# Designing a minibinder against ribosomal protein uS11

An exposed β-strand poses a particular chemical problem. Its backbone needs hydrogen-bond partners, while the side chains around it may be oily or charged, and a binder must repay the cost of displacing water from each. Such a strand, flanked by a helix and loops, formed the site on bacterial uS11, a protein of the small ribosomal subunit.

Target sequence: MKSKDKVKKKQAIPSFAIVSIVAGFNNTLITIAGSDGRVICRGSTGVVGFKGARRSTPYAASIAADKVGKDAYALGVREVAVKLKGPGQGRISAVKSLRSAGLKISSITDVTPIPHNGCRPRKRRRG

Starting binder, 87 residues: GEYLPIEMFIDKETGEVRVRIEFNGVVKEMDVEEAIEYLEEDLGFEYQANIIREALEELERYGKELLESRLDMMEYYQQVQEELANQ

Predicted starting complex, target first:
């Protein structure tokens, strides 16, 4: 009997994946992984050719995310949960590019630590 | 610094965007308007409330798509029920 198990040879890339966007001061890193933690594809603003401070711009992030998003879509990814970390300006631009690449965004989680100056007490009331 | 996870997600049943916020060990889940008020008025995190505003459009696109698909299915079901009743 000939082997027929080749039908499952291509490991099923799940249609759902987790995207990690780390928007640092000097780079924006984008990783797409299955829920089991296995990396499906990754990219960064440095890998797509931006240098220096330009690597943290919204435009650079959009270019990097478009490339990674399209690669993931071609592999079978359709729906993503996005994790955002870091203070970089390209966070939302990267998310927009992932959506434009065809991925459905079902959740967005921001885990950036709060700066001390971002915590503003409620307006004091005296009566 | 302090840790303020903000999770924005789509309720697959309604297509609505929900927000889950954890602050000082307390987890609250609320709608978008409530979350923005909580962050700005109760906690004073205007910058973080603006993150919700910026991200909302990206989530609403898929939420609207899910709701429209659900409504189309319900309409199809109604047409089938009407046709069976008229036999």
């Amino acid at each position: 009997m000939k082997s027929k198990d080749k039908v499952k040879k291509k490991q099923a890339i799940p249609s759902f994946a987790i995207v990690s966007i780390v928007a640092g001061f000097n780079n924006t890193l984008i990783t797409i992984a299955g829920s089991d933690g296995r990396v499906i594809c990754r990219g960064s603003t440095g890998v797509v050719g931006f240098k220096g401070a330009r690597r943290s711009t919204p435009y650079a992030a959009s270019i990097a995310a478009d490339k990674v998003g399209k690669d993931a879509y071609a592999l079978g990814v359709r729906e993503v949960a996005v994790k955002l970390k870091g203070p970089g300006q390209g966070r939302i631009s990267a998310v927009k590019s992932l959506r434009s690449a065809g991925l459905k965004i079902s959740s967005i989680t921001d885990v950036t630590p709060i700066p001390h100056n971002g915590c503003r007490p409620r307006k004091r009331r005296r009566g | 610094g302090e840790y303020l996870p903000i999770e924005m997600f789509i309720d697959k049943e309604t297509g609505e965007v929900r927000v889950r916020i954890e602050f000082n060990g307390v987890v609250k889940e609320m709608d978008v308007e409530e979350a923005i008020e909580y962050l700005e008025e109760d906690l004073g995190f205007e910058y973080q409330a603006n993150i919700i505003r910026e991200a909302l459009e990206e989530l609403e696109r898929y939420g609207k798509e899910l709701l429209e698909s659900r409504l189309d299915m319900m309409e199809y079901y109604q047409q089938v029920q009407e046709e069976l009743a008229n036999q």

Nothing was tested at the bench; every structure and every effect on binding came from computation.

In the starting model, the binder's first strand paired with the target's strand around S106 to D110, and its second helix lay alongside. Every substitution below was made in the binder.

## 1. E7R/E46D/I51K/E65Q

Introducing E7R/E46D/I51K/E65Q gave a large decline in predicted binding. Binder E7 had rested against target T109, I51 against target R91 and D110, and E65 had formed a salt bridge with target K104; E46 had no stable partner. The mutant could not be placed reliably on the target. Removing a salt bridge and putting lysine near an arginine were plausible costs, but neither was tested alone.

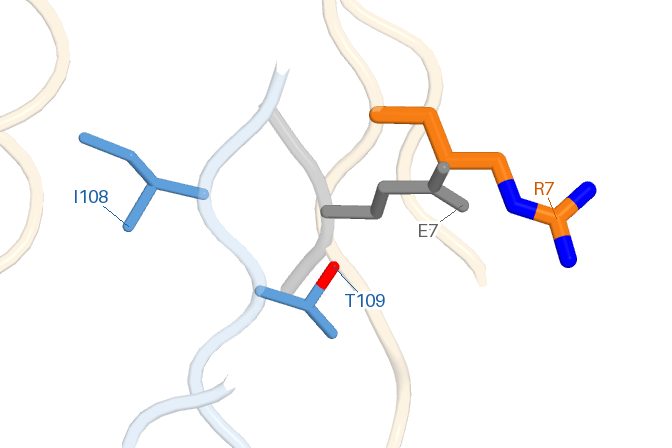
E7R overlaid on the starting pose near target I108 and T109, with the old side chain in gray, the new one in orange and target residues in blue. In every panel, a dashed line is a polar contact in that particular model; the discussion ignores those that don't recur across predictions.

## 2. E2G/I6T

With the starting design as the baseline, E2G/I6T left predicted affinity about level. Binder positions 2 and 6 kept their backbone hydrogen bonds to target I114 and D110, although binder M8 lost its packing against target I108. Main-chain bonds need no particular side chain, which probably explained the tolerance. The pair was not adopted.

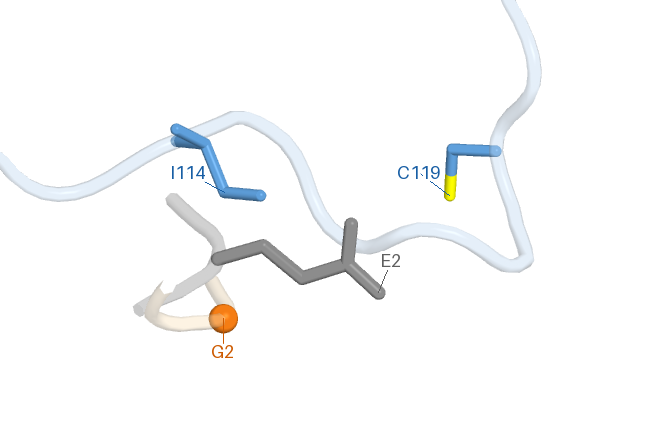
E2G beside target I114 and C119.

## 3. E2G/I6T/Y62F

Introducing E2G/I6T/Y62F sharply lowered predicted binding relative to the start. Only Y62F distinguished this mutant from the previous one. In the binder's second helix, phenylalanine still lay against target K104, I105 and S106, but it lacked the hydroxyl that had bonded to target E79. The inference was that this bond mattered in this particular background.

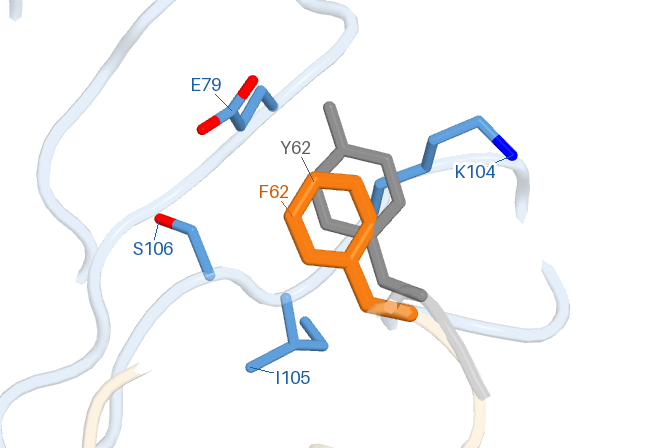
Y62F among target E79, K104, I105 and S106.

## 4. S69E/E82L

When S69E/E82L was modeled, the complex was essentially unaffected. Both positions lay farther along the binder's second helix, and neither held a lasting contact with the target before or after. The new charge and new hydrocarbon apparently had nothing to engage, and the starting design remained the baseline.

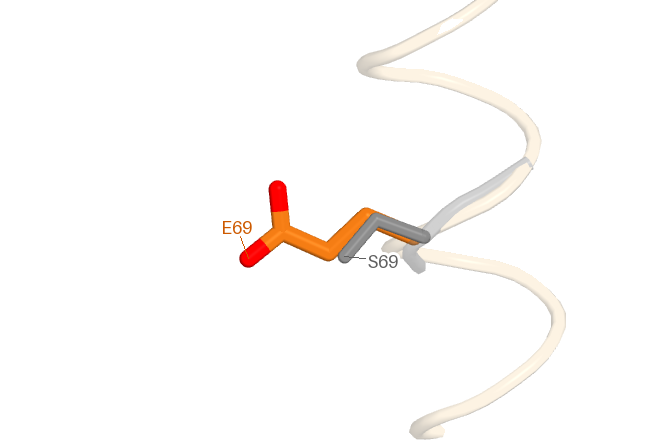
S69E, with no target residue close enough to draw.

## 5. M8Y/E58Y/E65Q

The verdict on M8Y/E58Y/E65Q was a predicted affinity far below that of the start. Binder M8 had paired with and packed against target I108. Binder E58 had touched target V95 and K96 and formed a salt bridge with R99, while E65 had bridged to target K104. No dependable binding arrangement emerged. Two bulky rings may have crowded the interface, and two salt bridges were forfeited. E65Q had also appeared in mutant 1, making it a suspect without establishing its role.

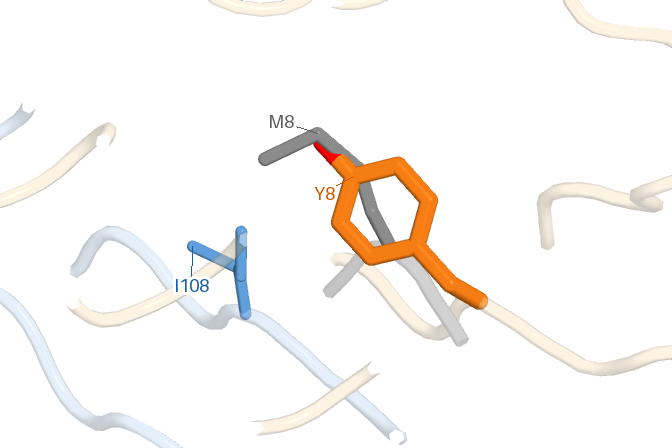
M8Y overlaid on the starting pose beside target I108.

## 6. I6T/I51F/E58I

Introducing I6T/I51F/E58I brought an improvement in predicted binding. Binder T6 kept the backbone bond to target D110, and M8 again lost its packing on target I108. In the binder's helix, I51 had touched target R91 and D110, whereas F51 reached L84, I92 and I108 as well as D110. Binder I58 gave up the salt bridge to target R99, kept V95 and K96, and added I105 and I108.

Both helix substitutions thus put nonpolar side chains against the oily surface between the target's helix and strand. Sheltering that surface from water probably outweighed the lost ion pair, though no single substitution could be credited. All three were carried forward.

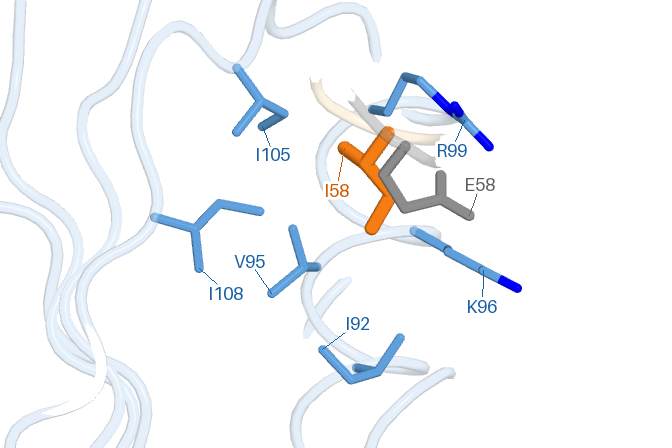
E58I among target I92, V95, K96, R99, I105 and I108.

## 7. Y47T/L66I

With mutant 6 as the baseline, Y47T/L66I raised predicted affinity. Binder Y47 had packed against and hydrogen-bonded to target R91, but threonine made no lasting contact, and neither did either residue at position 66. Binder Q48 newly touched target I114. A smaller residue at 47 may have let the helix settle differently, but the contacts did not clearly explain the gain. This became the best design so far.

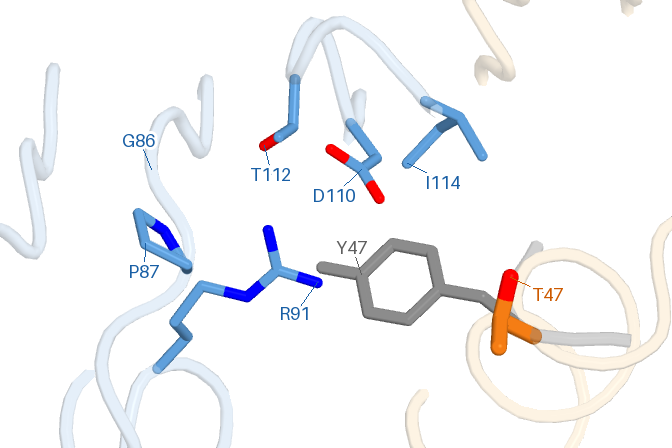
Y47T near target R91, D110, T112 and I114.

## 8. E2G/F51I/L56S/R61E

Introducing E2G/F51I/L56S/R61E lowered predicted binding. Binder F51 had packed against target I108 and D110, whereas isoleucine only grazed R91 and D110. Binder G2 kept its backbone bond, and position 56 stayed off the interface.

R61E turned a like-charge encounter with target R99 into a salt bridge, although binder E57 lost its own bridge to that arginine. Neither the new ion pair nor added packing by binder M8, E54 and A55 rescued the mutant. Loss of the ring at 51 was a plausible cause, though not an isolated one.

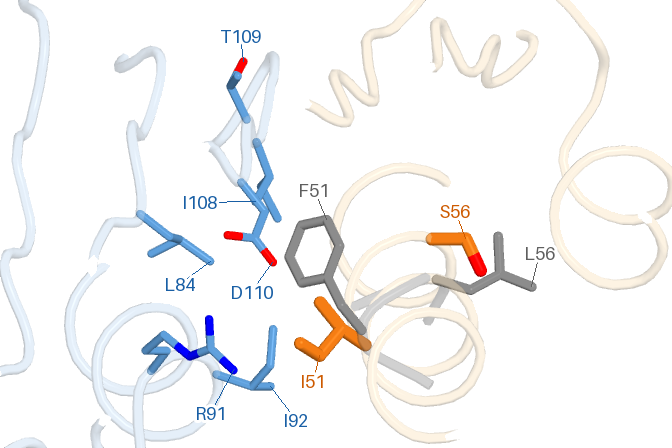
F51I and L56S, with target L84, R91, I92, I108 and D110.

## 9. V32L/F45L/F51I/I58E

When V32L/F45L/F51I/I58E was modeled, the complex was strongly destabilized, and no trustworthy pose remained. Binder V32 had been off the interface, and F45 had touched target I114 and H116. The other two substitutions undid the helix changes of mutant 6, removing the ring from target I108 and returning a carboxylate to the position facing target V95, I105 and I108. The result fitted a preference for nonpolar packing there, although any of the four could have contributed.

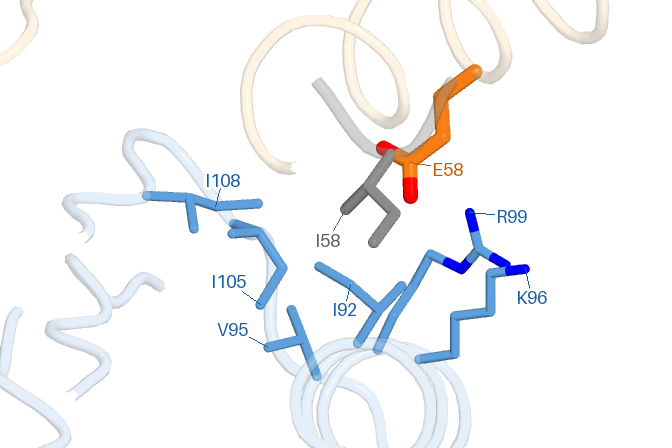
I58E overlaid on the earlier pose among target I92, V95, K96, R99, I105 and I108.

## 10. E2D/I10R/A55V

For E2D/I10R/A55V, predicted affinity was greatly diminished against the best design so far. Binder E2 and I10 had made backbone bonds at opposite ends of the pairing, to target I114 and S106, and I10 had also packed on S106. Binder A55 had just brushed target I92 and I108. The mutant's position on the target was too uncertain to interpret. Arginine may have been unwelcome on this basic target, or branched valine too large at 55.

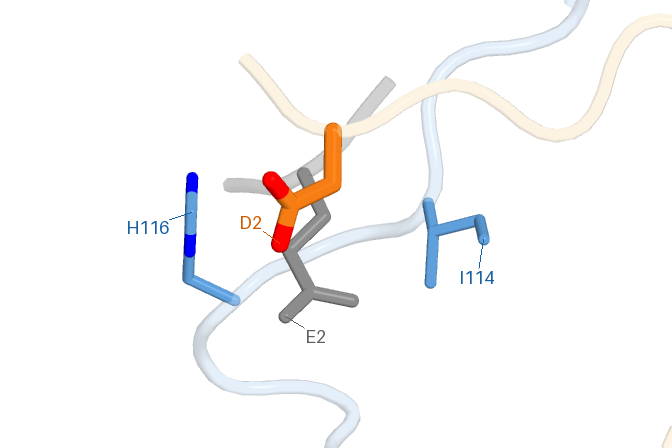
E2D near target I114 and H116.

## 11. E2G/P5E/M8V/R61E

Introducing E2G/P5E/M8V/R61E yielded a gain in predicted binding. Binder P5 had scarcely reached target D110, whereas E5 lay against T109 and V111. Binder G2 and V8 kept their backbone bonds, and L4 gained one to target T112. Binder F23 picked up target I114 and F51 regained I92, while Y3, Q48 and E57 lost contacts.

Proline lacks a backbone NH and often distorts a strand, while valine favors strands, so more regular pairing was a reasonable explanation. R61E removed a positive charge beside target R99 but formed no stable contact this time. All four substitutions entered the best design so far, their individual shares unknown.

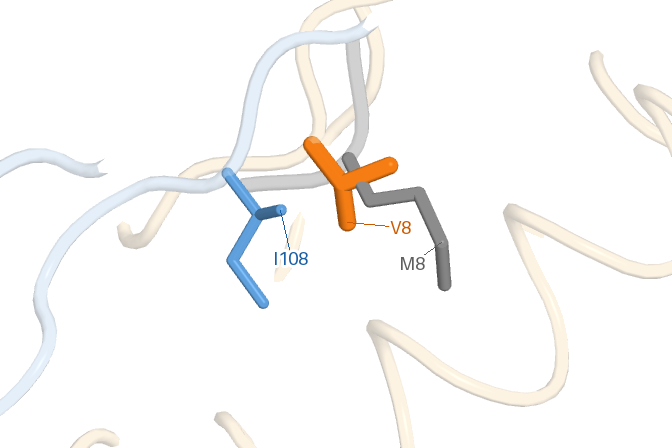
M8V beside target I108.

## 12. E5L/F23M/E46S/E54L

With mutant 11 as the baseline, E5L/F23M/E46S/E54L kept predicted affinity about the same and was not adopted. Leucines at binder positions 5 and 54 made the contacts the glutamates had made, with target T109 and V111 and with I92 respectively, suggesting that charge was not essential at either. Binder M23 lost target I114, S46 lost a salt bridge to target R122, and Y3 regained target P113. These changes were either minor or offset one another.

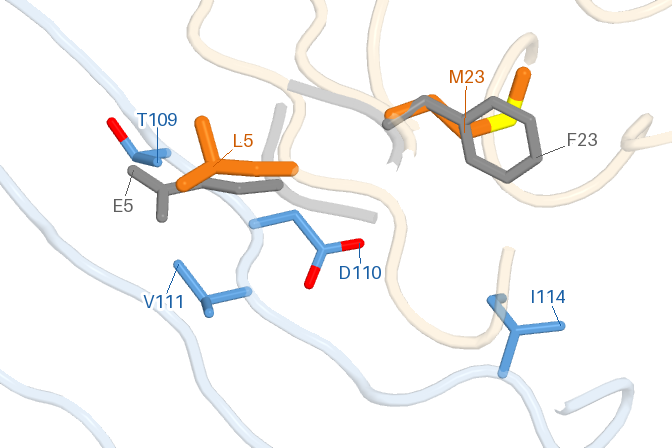
E5L and F23M, with target T109, D110, V111 and I114.

## 13. E5H/E40Q/Y62Q

Introducing E5H/E40Q/Y62Q reduced predicted binding. Binder H5 touched target V111 but no longer T109, and position 40 remained out of contact. Binder Y62 had bonded to target E79 and covered E79, K104, I105 and S106; glutamine made only a hydrogen bond to the I105 backbone. Nearby, binder L59 lost target S106 and S107, and E65 lost its bridge to target K104. Removing the broad ring probably loosened this end of the interface, though H5 may have shared the cost.

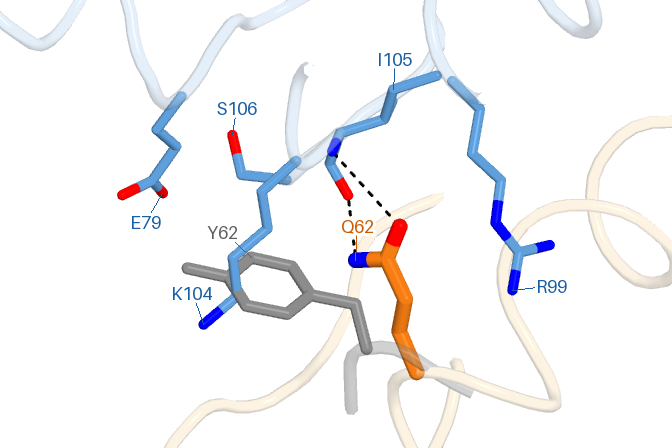
Y62Q among target E79, R99, K104, I105 and S106.

## 14. N24D/Y62F

When N24D/Y62F was modeled, the stability of the complex hardly changed, and mutant 11 was retained. Binder D24 lost a marginal contact with target I114. Binder F62 lost the hydrogen bond to target E79 but preserved all of tyrosine's packing.

Y62F had been very costly in mutant 3, so its effect evidently depended on context. Perhaps an interface improved elsewhere could spare the hydroxyl, or N24D compensated. Comparison with mutant 13 suggested that the ring mattered more here.

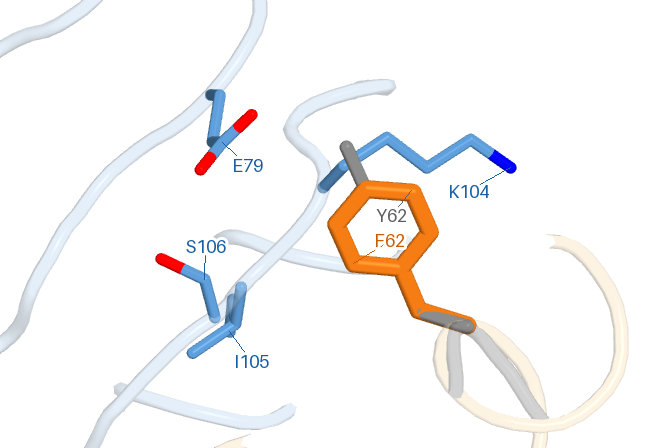
Y62F with target E79, K104, I105 and S106.

## 15. G2F/L4D/V8T/E41F

The result for G2F/L4D/V8T/E41F was a predicted affinity below that of the best design so far. Binder F2 lost the backbone bond to target I114 and only skimmed H116. Binder D4 lost the backbone bond to target T112, instead touching I114 and bonding to H116. Binder T8 stayed paired with target I108, and position 41 remained off the interface. Aspartate is a poor strand former, and this end of the pairing appeared to fray, a loss that new packing by binder Q48 and I58 did not repay.

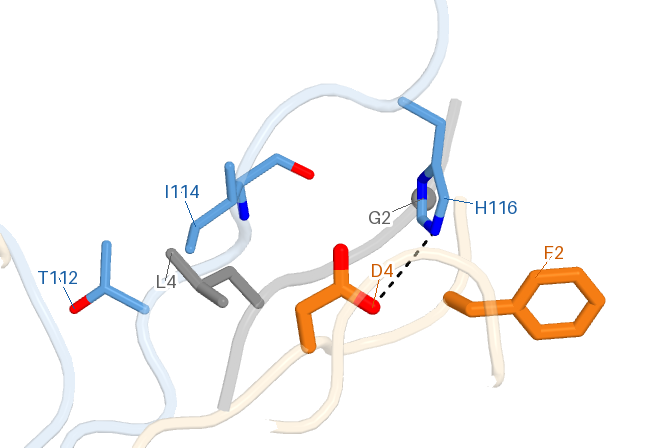
L4D and G2F near target T112, I114 and H116.

## 16. E7Q/E41Y/F45L

Introducing E7Q/E41Y/F45L produced no appreciable shift in predicted binding. Binder Q7 packed against target T109 as glutamate had, and Y41 found no partner. Binder L45 gave up phenylalanine's contacts with target I114 and P121 at little apparent cost, suggesting that F45L alone was unlikely to explain mutant 9. These substitutions were not adopted.

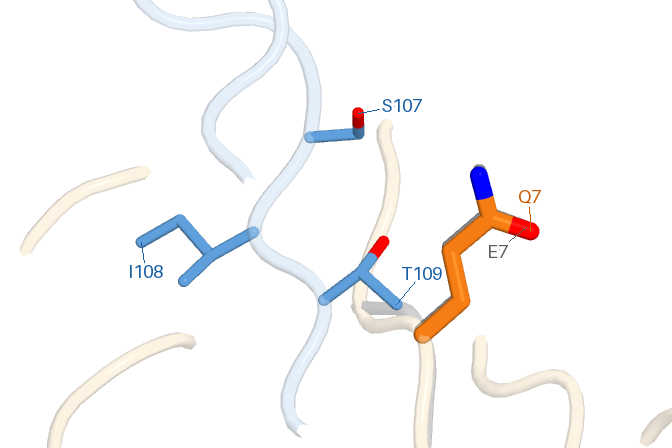
E7Q beside target S107, I108 and T109.

## The resulting design

Mutant 11 was the best overall, with a confidently modeled interface and predicted binding far better than at the start. It carried E2G/P5E/I6T/M8V/Y47T/I51F/E58I/R61E/L66I.

Final sequence: GGYLETEVFIDKETGEVRVRIEFNGVVKEMDVEEAIEYLEEDLGFETQANFIREALEILEEYGKEILESRLDMMEYYQQVQEELANQ

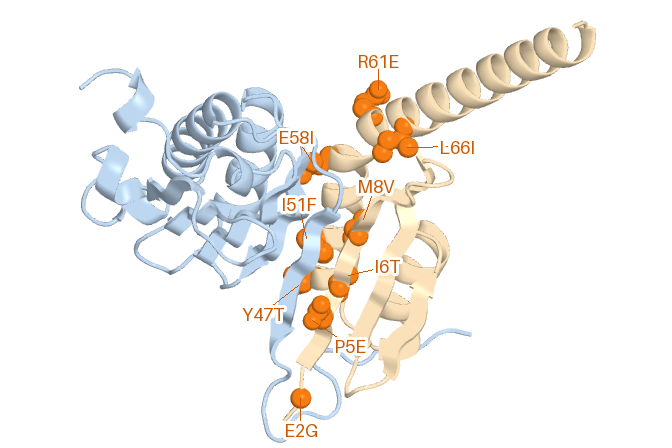
The final complex, with the target in pale blue, the binder in pale orange and side chains that differ from the start as orange spheres.

## What this target wanted

The predictions favored continuous strand pairing, with binder positions 2, 4, 6, 8 and 10 bonded to the backbones of target I114, T112, D110, I108 and S106. Side chains there could vary, but the better designs had threonine at 6, and the best had valine at 8 and no proline at 5.

Along the helix, they favored nonpolar cover for target I92, V95, I105 and I108: an aromatic ring at binder 51, a branched aliphatic residue at 58, and the retained A55 and L59. Position 62 was best kept aromatic, with tyrosine the safer choice because it also bonded to target E79. Salt bridges from binder K12 to target E79 and from binder E65 to target K104 persisted at the rim, while those to target R99 and R122 appeared dispensable.

The changes to avoid, judged mostly from combined substitutions, were giving up the ring at binder 51 or 62, restoring charge at 58, removing the acid at 65, and disturbing the ends of the paired strand, as with F2 and D4 or possibly R10.